# Tuning a minibinder against an azoreductase

The target is the FMN-dependent NADH-azoreductase of Streptomyces niveus.

Target sequence: MSSAYATLGRRVERRGTVPPAEVAALAENDAERREWALTLPLIKELLAADTVLIGVPMYNFSIPAALKAWIDRLTFPGAYVDPDTGSSLLRDTRVVVVTARGGGYGPGTPREAYDFQTPYLRTYFDELGVAEKNLCCTHAEMTRSGDVPALAGFQEMAVHSLAAARTAMTDLATSAHRR

Starting binder sequence: MVIYVSARYRFSERDGDVSLDITVRLFVDPDDPEADRILRDLARRALRVAREAVREENRRRRRRR

Folding the sequences together gives this model.
Amino acid sequence: MSSAYATLGRRVERRGTVPPAEVAALAENDAERREWALTLPLIKELLAADTVLIGVPMYNFSIPAALKAWIDRLTFPGAYVDPDTGSSLLRDTRVVVVTARGGGYGPGTPREAYDFQTPYLRTYFDELGVAEKNLCCTHAEMTRSGDVPALAGFQEMAVHSLAAARTAMTDLATSAHRR
Amino acid sequence: MVIYVSARYRFSERDGDVSLDITVRLFVDPDDPEADRILRDLARRALRVAREAVREENRRRRRRR
């Protein structure tokens, strides 16, 4: 993230809760206008969605750099707060994360404690204002080239991950939540 | 290098009361085609579930009219 992004963000934050549509008027130079032009569409995409489905591999025990870059761009002061009520604009938004990862991270495996991706994403979306009941992180364990023989549970784990995603989508579609 | 693709899906029916907007963002690695295949397959399956759930809820509401 550039210094212009951070400077614009601090200016916006000093003004209190500024709706994203009004932020462009607070940009004071071309660098800030450019940073905002890159940021606003991503914020709008998130605010417009009933559900955000994120598919991501796990590399090096955590999220890939491209996902972190998206997160950093989205994380703009006041973007997800209703200026009239102070409530989260994402309180009814569902986020479903589907992770593809190498085997050995599931419950009861030697590497269970090494999944830093799931707790990071749960913390991030909670802080962004997504209600805990609306966040689902599911995993598909996978074998590269089929040369990992400890896959007795792989098919079951993949079915479980898909079932969790299916349940989240079904709950959203049958709920009376207003949007 | 991991890149992303993004797509937005709206599931609705012309005379149905329920619709659903889903934004899909897949982080894919051209050098890891197995992860890419699995993630695309899971996303596709989740979208099919969403579409059917919208259709079923609209059918349910029509029966109550």
């Amino acid at each position: 993230m550039s210094s212009a992004y951070a400077t614009l963000g601090r200016r916006v934050e000093r003004r209190g809760t500024v709706p994203p549509a009004e932020v462009a008027a607070l940009a004071e130079n071309d660098a800030e206008r450019r940073e905002w032009a890159l940021t606003l569409p991503l914020i709008k995409e998130l605010l417009a969605a009933d559900t955000v489905l994120i598919g991501v591999p796990m590399y090096n025990f955590s999220i890939p750099a491209a996902l972190k870059a998206w997160i950093d761009r989205l994380t703009f002061p006041g973007a997800y707060v209703d200026p009239d009520t102070g409530s989260s604009l994402l309180r009814d938004t569902r986020v479903v994360v589907v992770t593809a990862r190498g085997g050995g991270y599931g419950p009861g495996t030697p590497r269970e404690a090494y999944d830093f991706q799931t707790p990071y994403l749960r913390t991030y979306f909670d802080e962004l204002g997504v209600a805990e009941k609306n966040l689902c992180c599911t995993h598909a364990e996978m074998t590269r080239s089929g040369d990992v023989p400890a896959l007795a549970g792989f098919q079951e784990m993949a079915v479980h991950s898909l079932a969790a995603a299916r349940t989240a989508m079904t709950d959203l579609a049958t709920s009376a939540h207003r949007r | 290098m991991v890149i992303y693709v993004s797509a937005r899906y709206r599931f609705s029916e012309r005379d149905g009361d329920v619709s659903l907007d889903i934004t899909v963002r897949l982080f894919v690695d051209p050098d890891d085609p197995e992860a890419d295949r699995i993630l695309r397959d899971l996303a596709r399956r989740a979208l099919r579930v969403a579409r059917e759930a919208v259709r079923e809820e609209n059918r349910r509401r029509r029966r109550r009219r």

All structures and binding effects here are computed predictions, so experiments could show something different.

## The loop after the second strand

Step 1. What does p.Phe27Lys + p.Ala50Leu do to the binder? Its loop residue Phe27 nestles among target Ile54, Val56, Ala66, Leu67 and Trp70, while its helix residue Ala50 has no lasting contact.

Result: The pair is predicted to be strongly deleterious, and the starting design remains the reference, the best so far. The variant cannot be placed reliably on the target. Burying lysine's charge in a greasy pocket is a plausible cause, although Leu50 may contribute.

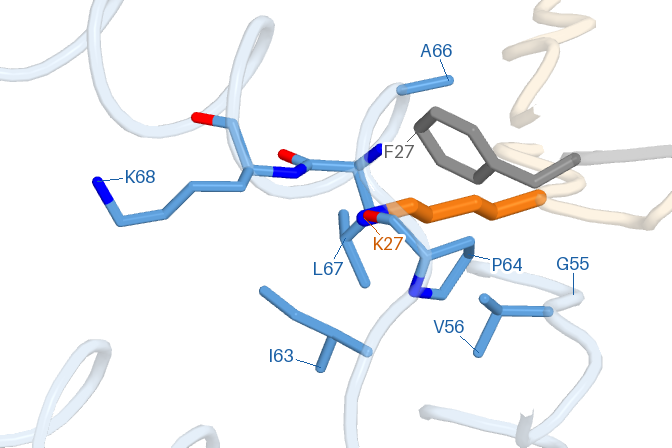
Binder p.Phe27Lys, overlaid on the reference pose, with the old side chain gray, the new one orange and target residues including Val56, Ala66 and Leu67 blue. The close-ups each come from a single predicted structure, whose polar contacts are dashed; the discussion ignores those that don't recur across predictions.

Step 2. How about p.Phe27Leu + p.Arg61Met? This puts a smaller hydrophobic residue at the same pocket and replaces binder Arg61, a helix residue with no consistent target partner.

Result: This too is predicted to be strongly deleterious, again without a dependable pose. Leucine may be unable to fill the ring's space, though neither step changes Phe27 alone.

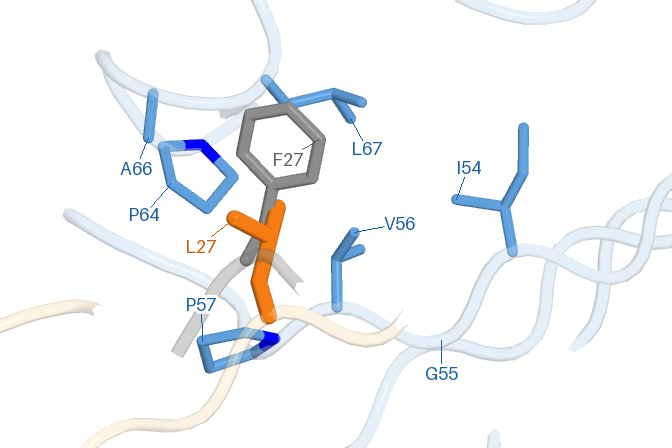
Binder p.Phe27Leu among target Ile54, Val56, Ala66 and Leu67.

## The strands and their acidic neighbours

Step 3. What follows from p.Asp21Arg? Binder Asp21, on the second strand, pairs its backbone with target Asp50 and Thr51, bringing two negative side chains close together.

Result: The change is predicted to be beneficial and enters the reference. Arg21 keeps the pairing, forms a salt bridge with target Asp50 and hydrogen-bonds to the backbone of target Ala48. Replacing repulsion with attraction probably helps. Elsewhere, binder Ile3 settles against target Ala69 and Trp70 as binder Val2 loses its contacts, and binder Arg8 reaches target Glu45.

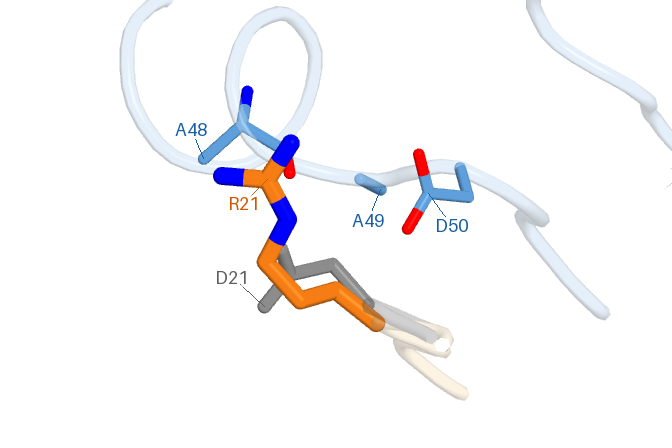
Binder p.Asp21Arg beside target Ala48, Ala49 and Asp50, with the old binder overlaid on the new pose.

Step 4. What does p.Ser6Arg do on the first strand? In the current reference, binder Ser6 makes no persistent target contact.

Result: It is predicted to be neutral and is not kept. The pose shifts, but Arg6 finds no lasting partner either, which may be why little changes.

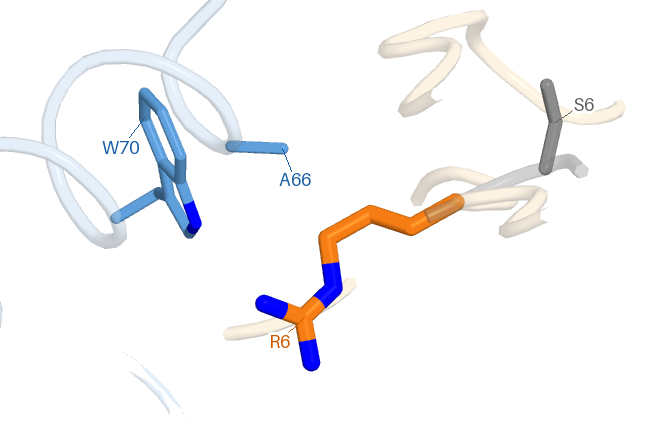
Binder p.Ser6Arg with target Ala66 and Trp70, the old binder overlaid on the new pose.

Step 5. How does p.Arg25Val fare? Binder Arg25, on the second strand, forms a salt bridge with target Glu45, leans on target Trp70 and pairs its backbone with target Leu53 and Gly55.

Result: The predicted effect is neutral, so the reference stands. Val25 preserves the backbone bonds and touches target Ile54, while binder Arg10 takes over the salt bridge. These gains seem to offset the losses.

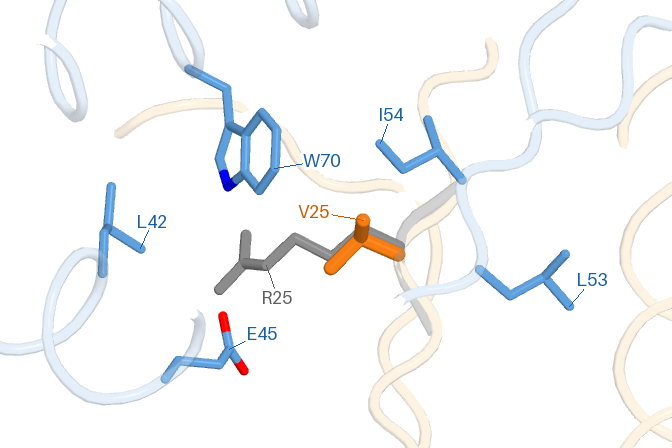
Binder p.Arg25Val near target Glu45, Leu53, Ile54 and Trp70.

## The helix face

Step 6. What happens with p.Ala46Tyr + p.Arg61Asn? On the binder's helix, Ala46 touches target Phe154, and Arg61 now lies against the similarly charged target Arg166.

Result: The pair is predicted to be strongly beneficial, and both changes carry forward. In a shifted pose, Tyr46 rests among target Thr51, Leu53, Val96, Met169, Leu172, Ala173 and Ala176 and hydrogen-bonds to target Arg94. Asn61 has no stable contact. Filling this largely hydrophobic groove and removing a repulsion could both help, but their shares cannot be separated.

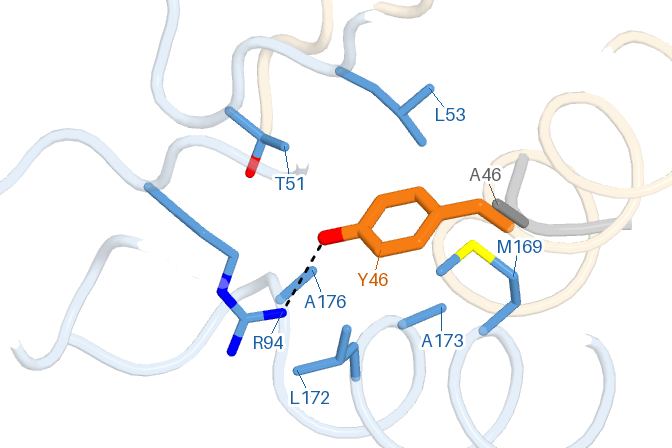
Binder p.Ala46Tyr among target Leu53, Arg94, Met169 and Leu172, with the old binder overlaid on the new pose.

Step 7. What comes of p.Ala53Ile + p.Val54Pro, further along the helix? Binder Ala53 touches target Thr174, and binder Val54 touches target His177.

Result: Predicted to be deleterious, the pair is dropped. Ile53 meets target His177, Pro54 has no lasting contact, and binder Val18 and Leu20 lose packing nearby. Proline lacks the backbone hydrogen that a helix uses for bonding, so distortion is plausible, though Ile53 may also matter.

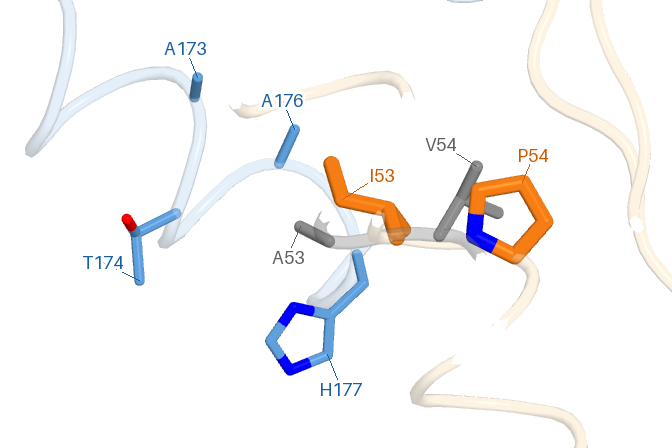
Binder p.Ala53Ile + p.Val54Pro opposite target Ala173, Thr174, Ala176 and His177.

Step 8. What about p.Arg25Val + p.Arg45Gln? Binder Arg25 still engages target Glu45 and Trp70. Binder Arg45, on the helix, presses against target Met169 and the positively charged target Arg166.

Result: The combination is predicted to be beneficial and becomes the reference. Val25 behaves as before, while Gln45 hydrogen-bonds to target Arg166 and Thr170. Trading repulsion for hydrogen bonds is the likelier explanation, since Val25 alone is neutral, albeit on an earlier reference.

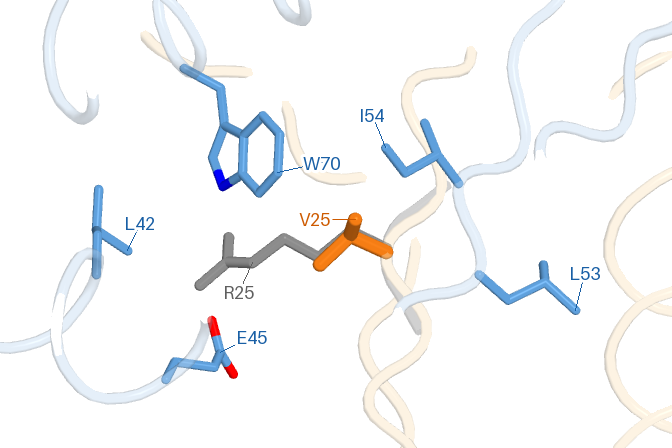
Binder p.Arg25Val with target Leu42, Glu45, Ile54 and Trp70.

Step 9. How does the groove respond to p.Tyr46Trp? Binder Tyr46 currently contacts target Thr51, Leu53, Met169, Leu172 and Ala173.

Result: The change is predicted to be deleterious, so tyrosine stays. Trp46 keeps most partners but misses target Leu172, and binder Leu42 loses target Ala165 and Met169. The larger ring appears to disturb the surrounding fit.

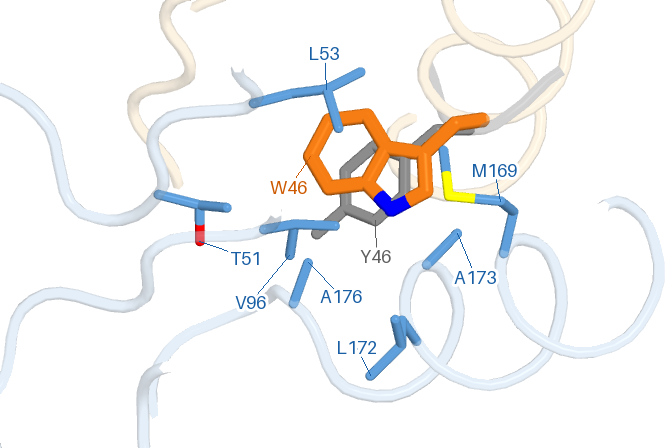
Binder p.Tyr46Trp among target Thr51, Leu53, Met169 and Leu172.

## The strands and flanking loops

Step 10. Does p.Asp17Asn make a difference? Binder Asp17 sits in a loop without any regular target contact.

Result: It is predicted to be deleterious and is left out. Asn17 has no steady partner either. Binder Arg60 comes near the like-charged target Arg178, but the contacts offer no clear explanation.

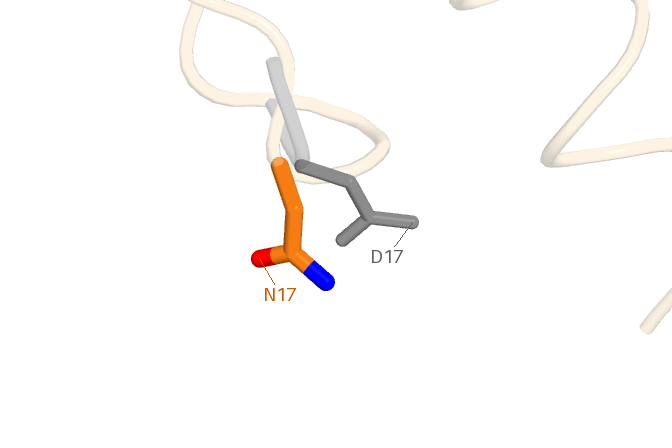
Binder p.Asp17Asn, with no target residue close enough to draw.

Step 11. What is the effect of p.Ile22Leu? Binder Ile22, on the second strand, rests on target Thr51.

Result: The swap is predicted to be deleterious, and Ile22 remains. Leu22 still touches target Thr51, and binder Ser19 gains a backbone bond to target Arg178. However, binder Arg21 nears that same positive residue, and binder Ala50 loses target Ala173. Isoleucine's shape and preference for strands may suit this position better.

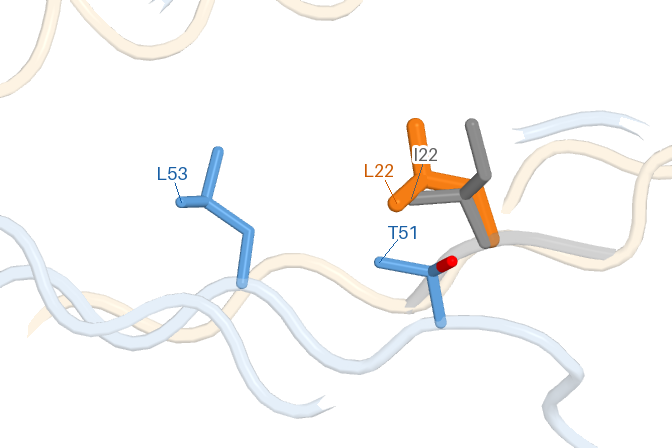
Binder p.Ile22Leu beside target Thr51 and Leu53.

Step 12. And p.Tyr4Met + p.Ile22Val? The binder's loop residue Tyr4 only grazes target Ala66, while its Ile22 sits against target Thr51.

Result: This pair is also predicted to be deleterious and is discarded. Both new residues keep those contacts, though binder Asp32 loses its packing against target Tyr59. Valine favors strands too, so its smaller size may matter, or the cost may come from Met4.

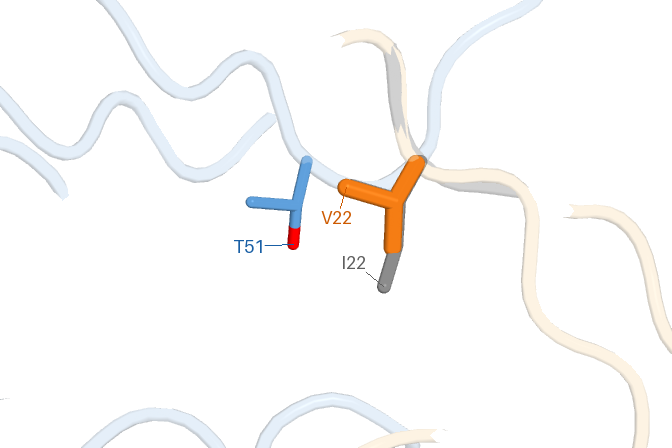
Binder p.Ile22Val next to target Thr51.

Step 13. What does p.Arg8Thr bring? Binder Arg8, on the first strand, forms a salt bridge with target Glu45.

Result: The change is predicted to be neutral, and the reference keeps Arg8. Thr8 hydrogen-bonds to the same glutamate, which may suffice while binder Arg10 still supplies a salt bridge.

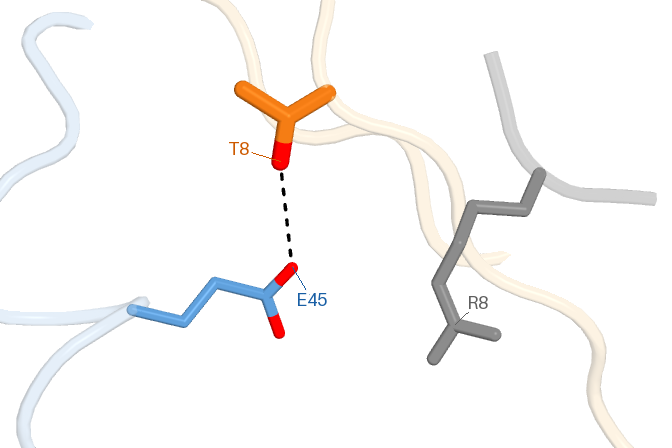
Binder p.Arg8Thr facing target Glu45, with the old binder overlaid on the new pose.

Step 14. How does p.Ile22Tyr + p.Asp32Met play out? Binder Ile22 touches target Thr51, and the binder's loop residue Asp32 lies against target Tyr59 and hydrogen-bonds to it.

Result: The prediction is strongly deleterious, leaving the reference unchanged. Tyr22 still meets target Thr51, but Met32 merely brushes target Tyr59, and binder Ile3 and Arg10 lose their partners. The missing hydrogen bond, extra bulk on the strand or both could be responsible.

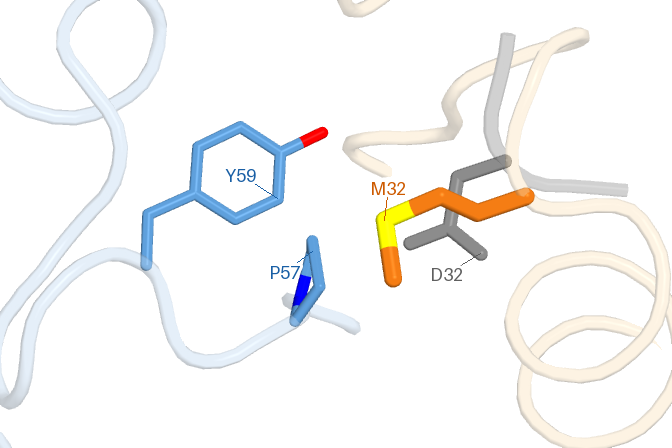
Binder p.Asp32Met near target Pro57 and Tyr59.

Step 15. What do we get from p.Tyr4Met + p.Ser6Arg? Binder Tyr4 lightly touches target Ala66, and binder Ser6 has no settled contact.

Result: The pair is predicted to be deleterious and is not adopted. Contacts at both positions are unchanged and do not explain the loss. Met4 is a suspect because it also appears in step 12, but it is never tested alone.

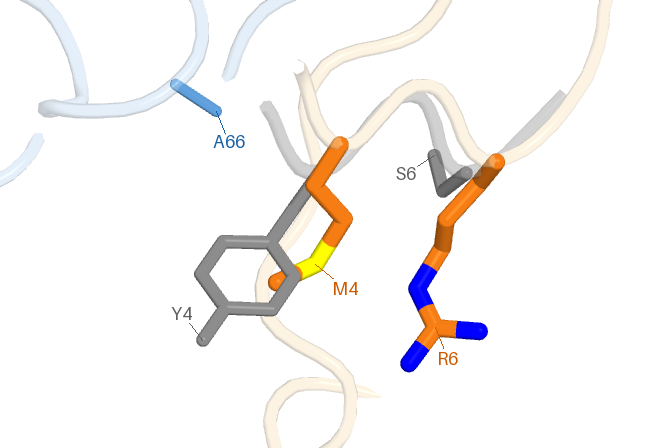
Binder p.Tyr4Met + p.Ser6Arg with target Ala66.

## Where the helix meets the target's sheet

Step 16. What happens with p.Leu39Gln? Binder Leu39, early in the helix, sits against target Gly55, Val56, Pro57, Val98, Thr99 and Ala100.

Result: The change is predicted to be strongly deleterious, so leucine stays. Gln39 hydrogen-bonds to the backbone of target Val56 and Ala100 but loses target Pro57, Val98 and Thr99. Those bonds probably cannot repay the lost packing and the cost of taking an amide out of water.

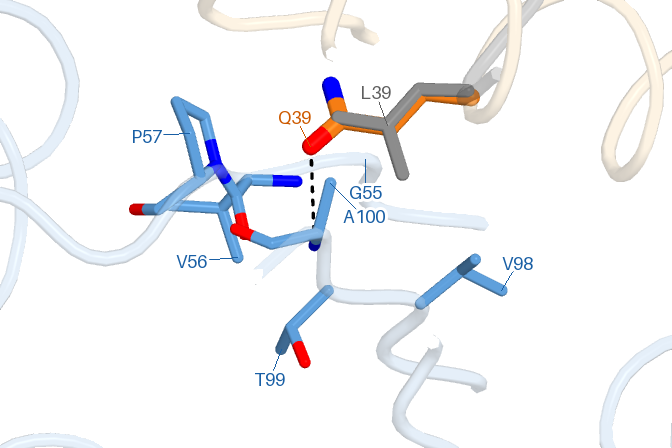
Binder p.Leu39Gln among target Val56, Pro57, Val98 and Ala100.

## The whole interface

The best design is the reference from step 8, predicted to be far better than the start. It carries p.Asp21Arg + p.Arg25Val + p.Arg45Gln + p.Ala46Tyr + p.Arg61Asn.

Final binder sequence: MVIYVSARYRFSERDGDVSLRITVVLFVDPDDPEADRILRDLARQYLRVAREAVREENRRNRRRR

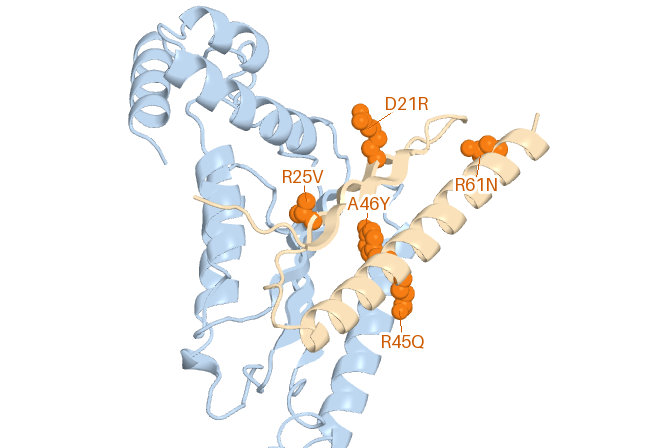
The final complex, with the target pale blue, the binder pale orange and side chains that differ from the start as orange spheres.

The predictions favor a binder whose residues 21 to 27 pair their backbone with target Asp50 to Gly55, flanked by well-fitted hydrophobic side chains. On the binder, that means leucine at 39, tyrosine rather than tryptophan at 46, isoleucine at 22 and, judging from paired changes, phenylalanine at 27.

Around this core, they favor a positive residue at binder position 21 near target Asp50, although that salt bridge does not persist in the final model. Target Glu45 suits positive or hydrogen-bonding partners at binder positions 8 and 10. Paired changes also point to uncharged polar residues at binder positions 45 and 61, and to keeping Asp32 for target Tyr59. Binder Asp17 is preferred over asparagine for unclear reasons.

The predictions argue against like charges facing target Asp50 or Arg166, polar replacements for binder Leu39 or Phe27, and probably proline within the helix.